Designing a minibinder against GrpE

The target was GrpE from a gammaproteobacterium, a protein known as the nucleotide exchange factor of the chaperone DnaK. The binding site lay almost entirely on helices, a largely hydrophobic surface with polar and charged residues around it.

Target sequence: MANQETPVEDDLSPDAEALAGAEEMPDHDPDQLLLDLQDAKAKADEHWNQCLRLQAEMDNLRKRSERDLANAHKFALEKFAEGLLPVLDSLEMGLSHGKEEGAELAKLLEGTELTLKQLSQVMSKFGVQAIDPVGQPFNPEFHEAMVMQPAPEGMDSNTVMTVFQKGYTLNGRLVRPAKVIVAQ

The starting binder had 65 residues, forming two helices joined by a loop: SDEEEEDELIEALIEIYEQIVELARKVANSKDSSGKTKEVLDFFKSAAERLRSPILEFLRERAKR

Backbone model:
């Protein structure tokens, strides 16, 4: 019976030469390669943990940046609203002076009251609220006393008698105080 | 959007500007020659400019965004 099985020289010969080649390369010490692999794994773990920390830091920066942008937009709108307060003042002054002159000019000013009301409504939607404290106790947080006068009969001291110029808040923050005359 | 809300606000303020300009015209065309009429006209002219200028500046700044 002839050996009919395929000679294994091909399989053994290439396998043996490959193994022998690896064993004969002292620059690739198996113990040093294992240490290098363990070091590489430790560095990979360190880098992974650093990536996780960097991702958290980037998320926090993104959230802060979004908040800062929203605040900058709100501040710009608030500055715009503050810049419109002189328009309210000018309309009120024009209306007040026209009414002093008498009925003829006062009729021409009927549209002024409507326009002032519409502007006040627009400003109110924007968060602007008037401070017009006639007959209220003086409050130094929101009022600026221009003059102290003797209290008229029946009025308590420290009461606002007259408002020279309305004050305003914007979203609850004081933009300018009401300028008032206070009973002493 | 923020720009759509801004556009609604700006449009309302432009309409108010036009109303103030028309009020100033009515006062200027009045036959009343008193000094009080001139003072009232000056207040409305000031109101119109103080409204127009911030609107234009806000729109210029928005165009830069």
């Amino acid at each position: 019976m002839a050996n009919q099985e395929t000679p294994v020289e091909d399989d053994l010969s290439p396998d043996a030469e490959a193994l022998a080649g690896a064993e004969e390369m002292p620059d690739h010490d198996p113990d040093q390669l294992l240490l290098d692999l363990q070091d590489a794994k430790a560095k990979a773990d360190e880098h992974w943990n650093q990536c996780l920390r960097l991702q958290a830091e980037m998320d926090n920066l993104r959230k802060r940046s979004e908040r800062d942008l929203a605040n900058a937009h709100k501040f710009a709108l608030e500055k715009f609203a503050e810049g419109l307060l002189p328009v309210l003042d000018s309309l009120e002054m024009g209306l007040s002076h026209g009414k002093e002159e008498g009925a003829e000019l006062a009729k021409l000013l009927e549209g002024t009251e409507l326009t002032l009301k519409q502007l006040s409504q627009v400003m109110s939607k924007f968060g602007v609220q008037a401070i017009d404290p006639v007959g209220q106790p003086f409050n130094p947080e929101f009022h600026e006393a221009m003059v102290m006068q003797p209290a008229p009969e029946g009025m308590d001291s420290n009461t606002v008698m007259t408002v020279f110029q309305k004050g305003y808040t914007l979203n609850g923050r004081l933009v300018r105080p009401a300028k008032v005359i206070v009973a002493q | 959007s923020d720009e759509e809300e801004e556009d609604e606000l700006i449009e309302a303020l432009i309409e108010i500007y036009e109303q103030i300009v028309e009020l100033a015209r009515k006062v200027a065309n009045s036959k009343d020659s008193s000094g009080k009429t001139k003072e009232v006209l000056d207040f409305f002219k000031s109101a119109a400019e103080r409204l127009r200028s911030p609107i234009l500046e806000f729109l210029r700044e928005r165009a830069k965004r």

The site ran from target Ala70 to Phe126, with Phe80, Leu84 and Leu91 among its hydrophobic residues. Every structure and outcome here was computed from modeled complexes, and none was measured. Each variant was made from the best design so far, called the parent, and compared with it.

1. With K36R, predicted binding came out stronger than for the parent. Lys36, early in the binder's second helix, had rested against target His97 and Glu101 and formed a salt bridge with Glu100. Arginine kept all of this and added a salt bridge to Glu101. Its broad guanidinium group probably suited the neighboring carboxylates better than lysine's compact amine. The edit was carried forward.

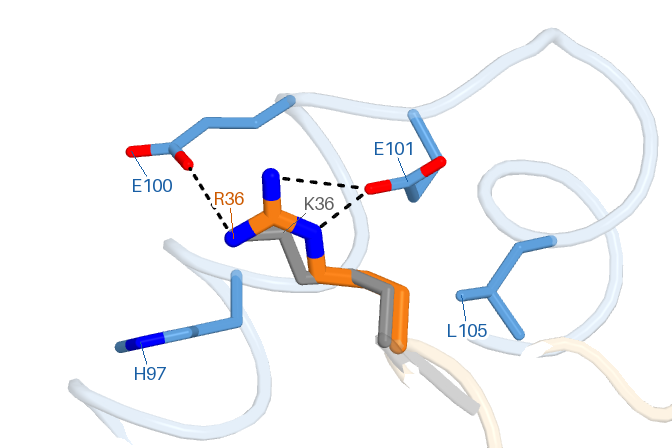
K36R near target His97, Glu100 and Glu101, with the old side chain in gray, the new one in orange and target residues in blue. Throughout, dashed lines are the polar contacts of just the one model drawn; the description keeps to bonds found in a majority of the models.

2. The outcome of R36A was a predicted loss of binding. Alanine made no lasting contact where arginine had reached target His97, Glu100 and Glu101. The binder also shifted, losing the hydrogen bond from its Gln19 to target Thr115, along with the contacts of its Ile20 with Leu91 and its Val40 with His97. A long, positive side chain here seemed to help hold the whole binder in place, and Arg36 stayed.

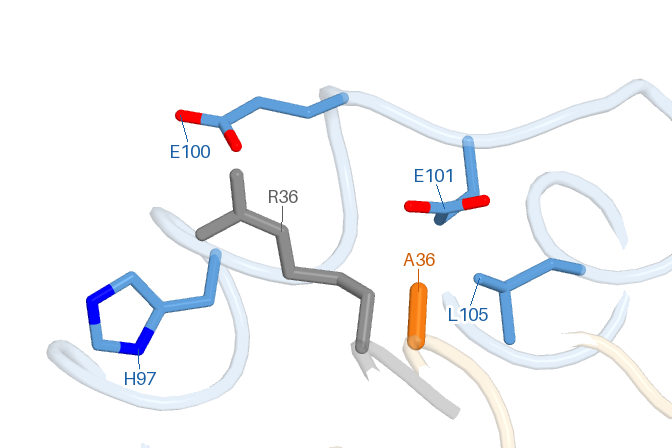
R36A with target His97, Glu100 and Glu101.

3. F43L was predicted to weaken binding sharply. In the binder's second helix, Phe43 had lain across target Met93, Gly94 and His97. With leucine, the model could not place the binder reliably. Glycine leaves a shallow patch on a helix, which a flat ring may cover better than a smaller, branched side chain. The edit was dropped.

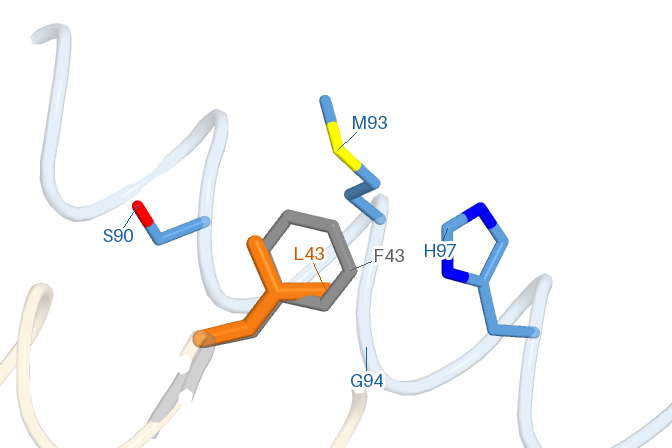
F43L with target Met93, Gly94 and His97.

4. The L13M variant's affinity was estimated to be higher than the parent's. Leu13, in the binder's first helix, had touched target Phe80, Leu84 and Val122, while methionine touched Phe80, Leu119 and Val122. Elsewhere, binder Glu5 gained a hydrogen bond to target His73, and binder Phe58 met Ala76. The flexible, unbranched side chain may have fitted this hydrophobic pocket in a way that let both helices settle. This variant became the parent.

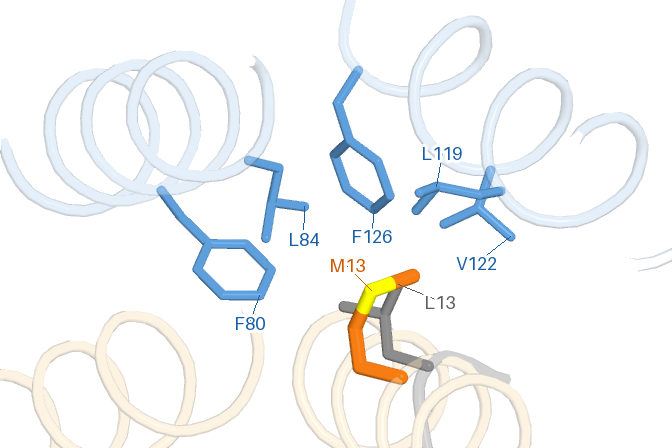
L13M among target Phe80, Leu84, Leu119 and Val122.

5. With R62M, modeled binding came out far weaker than for the parent. Arg62, late in the second helix, had no persistent target contact, and methionine only grazed target His73. The losses appeared on the binder's first helix, where Asp2 left His73 and Glu5 lost both its hydrogen bond to His73 and its contact with Phe126. Arginine may have steadied the binder's acidic N-terminal end, though the target contacts could not establish that. Arg62 was retained.

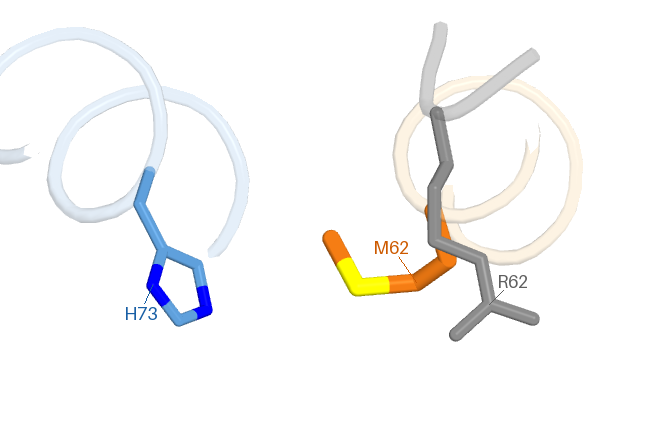
R62M beside target His73.

6. The outcome of L9V was a large predicted loss of binding. Leu9, in the first helix, had touched the rings of target Phe80 and Phe126, and the valine variant had no dependable bound arrangement. Valine is shorter and less comfortable in a helix, so it may have failed to span the rings or loosened the helix itself. The parent kept Leu9.

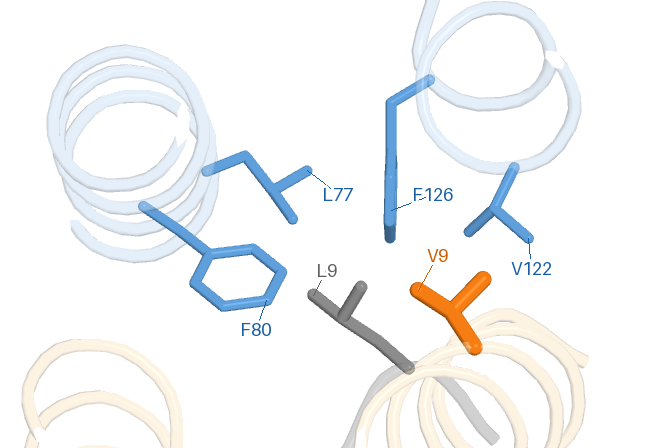
L9V with target Phe80 and Phe126.

7. E5Q weakened binding in the prediction. Like the glutamate it replaced near the start of the binder, glutamine hydrogen-bonded to target His73 and leaned against Phe126, so the contacts did not explain the difference. The negative charge may have mattered, either beside the histidine or within the binder. The edit was discarded.

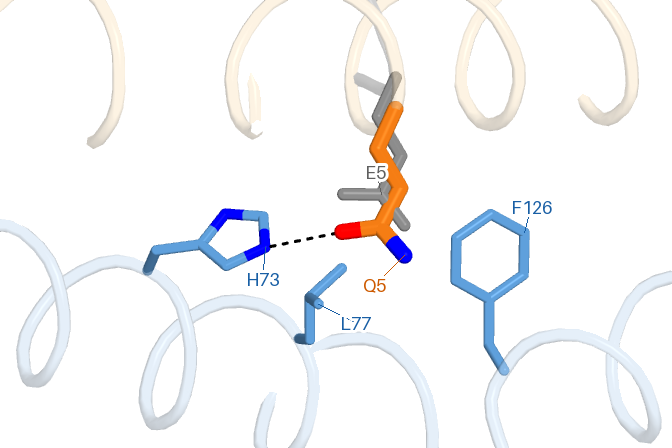
E5Q with target His73 and Phe126.

8. The affinity of the variant combining K26M and I55K was estimated to be far lower than the parent's. Lys26, in the first helix, had only brushed target Leu108, while Ile55, in the second, had sat against Phe80. No reliable complex emerged for the variant. A charge next to the hydrophobic Phe80 was a plausible cause, but neither edit was tested alone. Both were dropped.

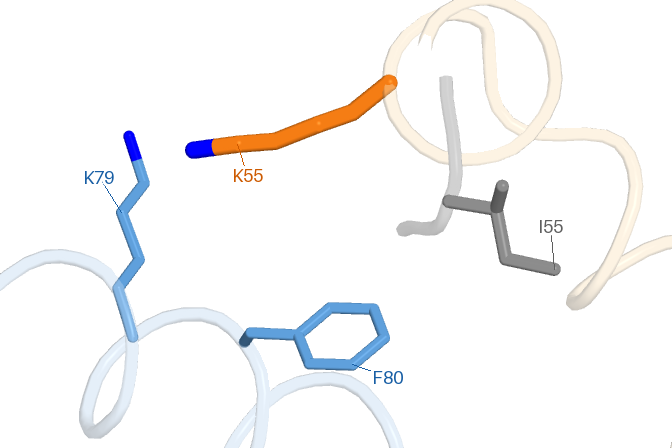
I55K near target Lys79 and Phe80, with the variant overlaid on the parent's pose.

9. With L9R and F58L together, predicted binding came out much weaker than for the parent. Binder Arg9 still reached target Phe126 but lost Phe80. On the second helix, Leu58 kept Phe80 but gave up the contacts Phe58 had made with Ala76 and Leu77. Binder Asp2 and Glu5 also lost hold of His73, and Glu5 left Phe126. One edit brought charge into a hydrophobic cluster and the other removed bulk, so either could have been responsible. Neither was kept.

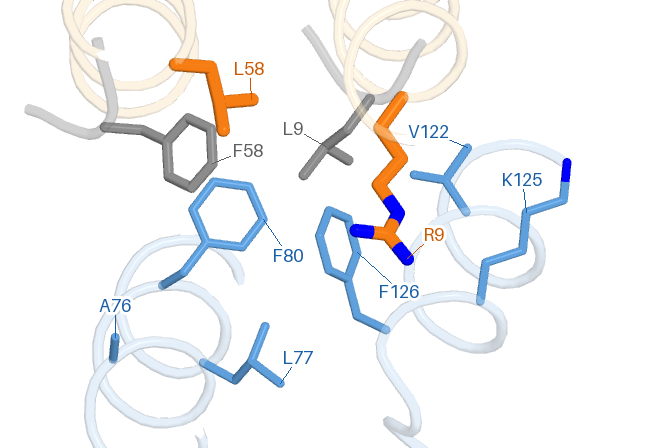
L9R and F58L with target Ala76, Leu77, Phe80 and Phe126.

10. The outcome of A47S was a steep drop in computed binding. Serine touched target Leu91 just as alanine had, but binder Phe44, a turn away on the second helix, lost its contacts with Gly94 and Leu109. A hydroxyl facing leucine is costly to bury, and it may have disturbed the close fit needed by the nearby ring. Ala47 stayed.

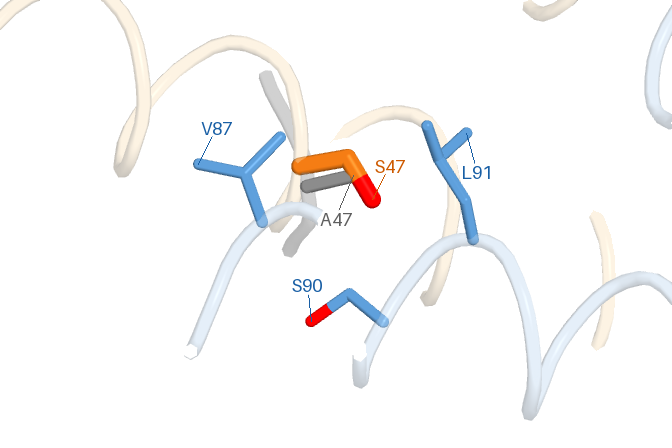
A47S with target Val87, Ser90 and Leu91.

11. K31N was predicted to weaken binding. Lys31, in the binder's loop, had no regular partner on the target. Asparagine made a marginal contact with target Glu104, and binder Lys26 settled against Leu108. These gains did not account for the result, although removing a positive charge near an acidic stretch of the target may have contributed. The parent was unchanged.

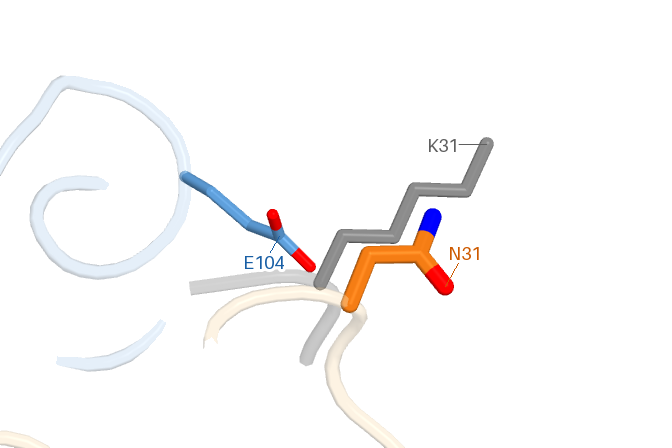
K31N near target Glu104.

12. The variant with L23Q and E57D had a higher estimated affinity than the parent. Leu23, in the first helix, had covered target Gly111 and Thr112. Glutamine preserved those contacts and added a hydrogen bond to Thr112. In the second helix, Glu57 had formed a salt bridge with target Lys79, whereas the shorter aspartate made no sustained contact. The new hydrogen bond was an appealing explanation, but the effects of the two edits could not be separated. Both were carried forward.

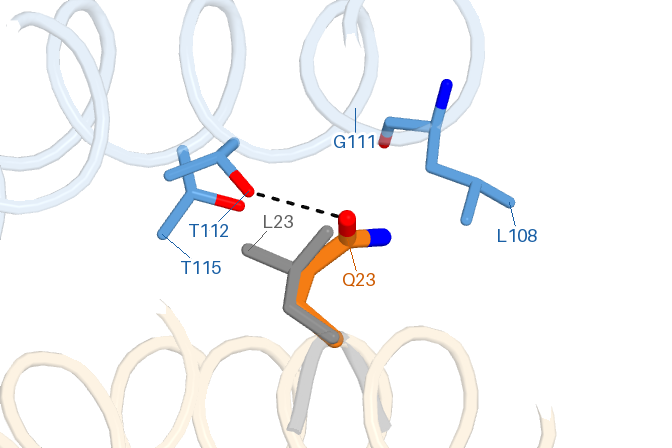
L23Q with target Gly111, Thr112 and Thr115.

13. With Q23S, predicted binding came out about equal to the parent's. Serine still touched and hydrogen-bonded to target Thr112 but no longer reached Gly111. Elsewhere, binder Val40 gained contact with Gly94, and binder Glu5 lost its packing against His73. Side-chain length seemed to matter little here while a hydrogen bond remained. The parent kept Gln23.

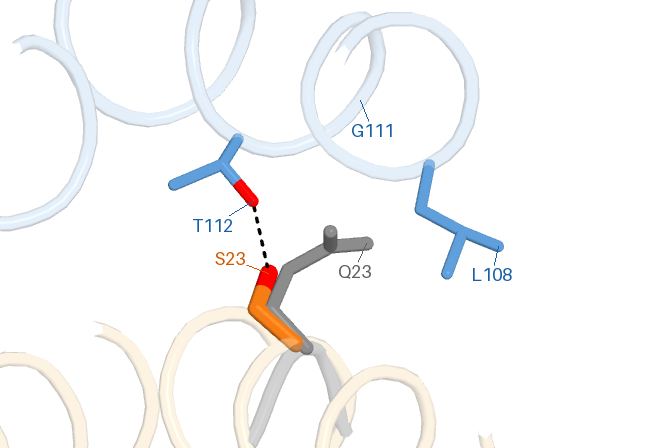
Q23S with target Gly111 and Thr112.

14. The outcome of Q23H was no real change in predicted binding. Histidine lay against target Gly111 and Thr112, but its hydrogen bonds went to the backbone of Gly111 and to Thr115 instead of Thr112. Binder Ser34 gained a hydrogen bond to Glu101, while binder Glu5 again lost its packing against His73. The position appeared to accept different polar side chains and different partners for them. Gln23 remained.

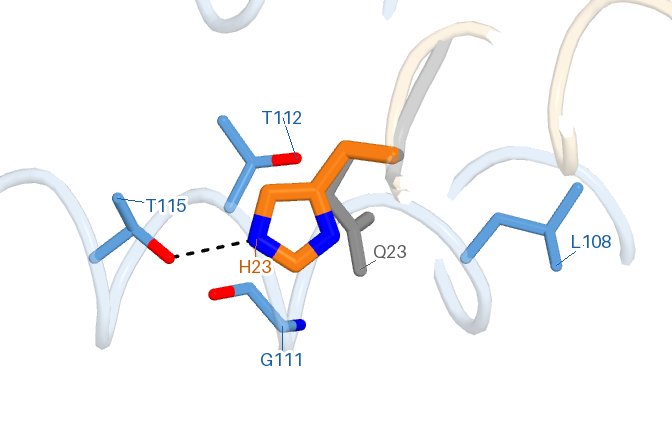
Q23H with target Gly111, Thr112 and Thr115.

15. R50Q left modeled binding essentially as it was. In the second helix, both arginine and glutamine rested on target Pro86 and hydrogen-bonded to Ser90. Those partners are uncharged, which may be why a neutral side chain with enough reach served equally well. The edit was not adopted.

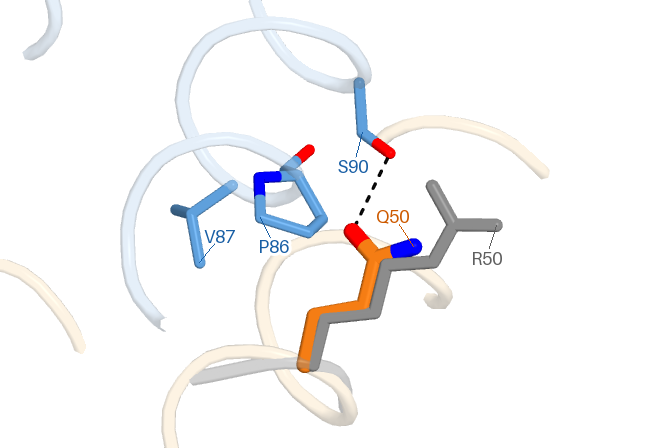
R50Q with target Pro86 and Ser90.

16. The affinity of the variant pairing S46A with R62M was estimated to be far below the parent's. Both positions lay in the second helix, where residue 46 only skimmed target Ser90 and residue 62 had no stable target contact, before or after. Binder Glu61 gained contact with Ala76, but binder Glu5 lost His73 and binder Glu8 lost its salt bridge to Lys125. This resembled the effect of R62M alone on an earlier parent, making it the likelier cause and leaving the effect of S46A unknown. Both edits were dropped.

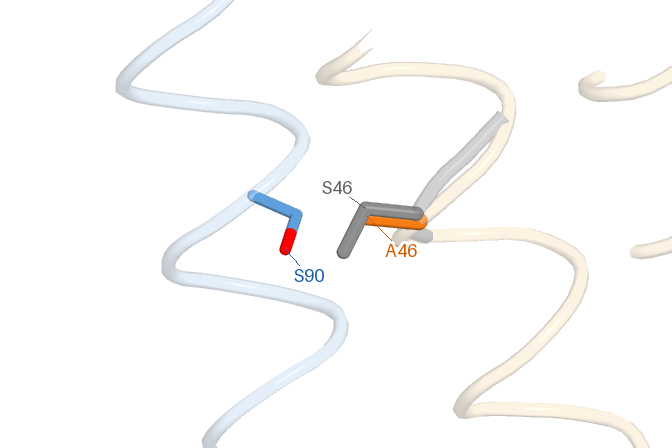
S46A beside target Ser90.

The best design overall was variant 12, carrying L13M, L23Q, K36R and E57D. It was predicted to bind far better than the starting design, and its interface was modeled with confidence.

Final sequence: SDEEEEDELIEAMIEIYEQIVEQARKVANSKDSSGRTKEVLDFFKSAAERLRSPILDFLRERAKR

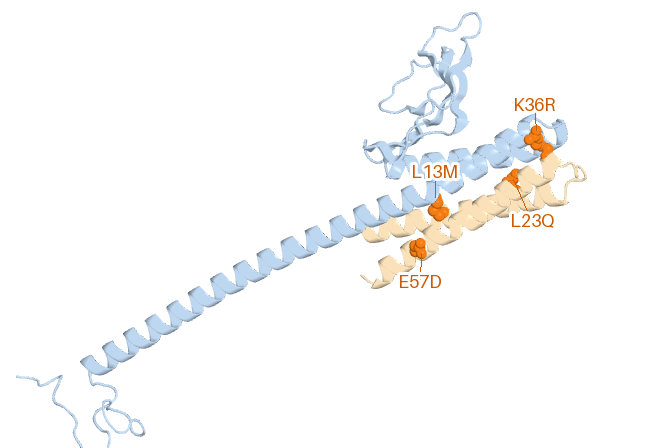
The final complex, with the target in pale blue, the binder in pale orange and side chains that differ from the start as orange spheres.

The predictions favored a binder that covered GrpE's hydrophobic surface with both helices. Binder Leu9, Met13, Ile55 and Phe58 gathered around target Phe80, and methionine was preferred to leucine at position 13. Further along, the preferred residues were aromatic Phe43 over target Gly94 and small, nonpolar Ala47 against Leu91. Binder Ile16 and Phe44 also contributed hydrophobic contacts, though neither was edited.

Around this core, the models favored arginine at binder position 36, facing target Glu100, and glutamate at position 5, beside His73. Position 23 did about equally well with glutamine, serine or histidine, each hydrogen-bonding to the target, and position 50 accepted arginine or glutamine.

The predictions argued against shrinking Leu9, Arg36 or Phe43, against a hydroxyl at position 47 and, less certainly, against charges next to target Phe80. They also favored keeping binder Lys31 and Arg62, since replacing either lowered predicted binding even though neither held a steady contact with the target.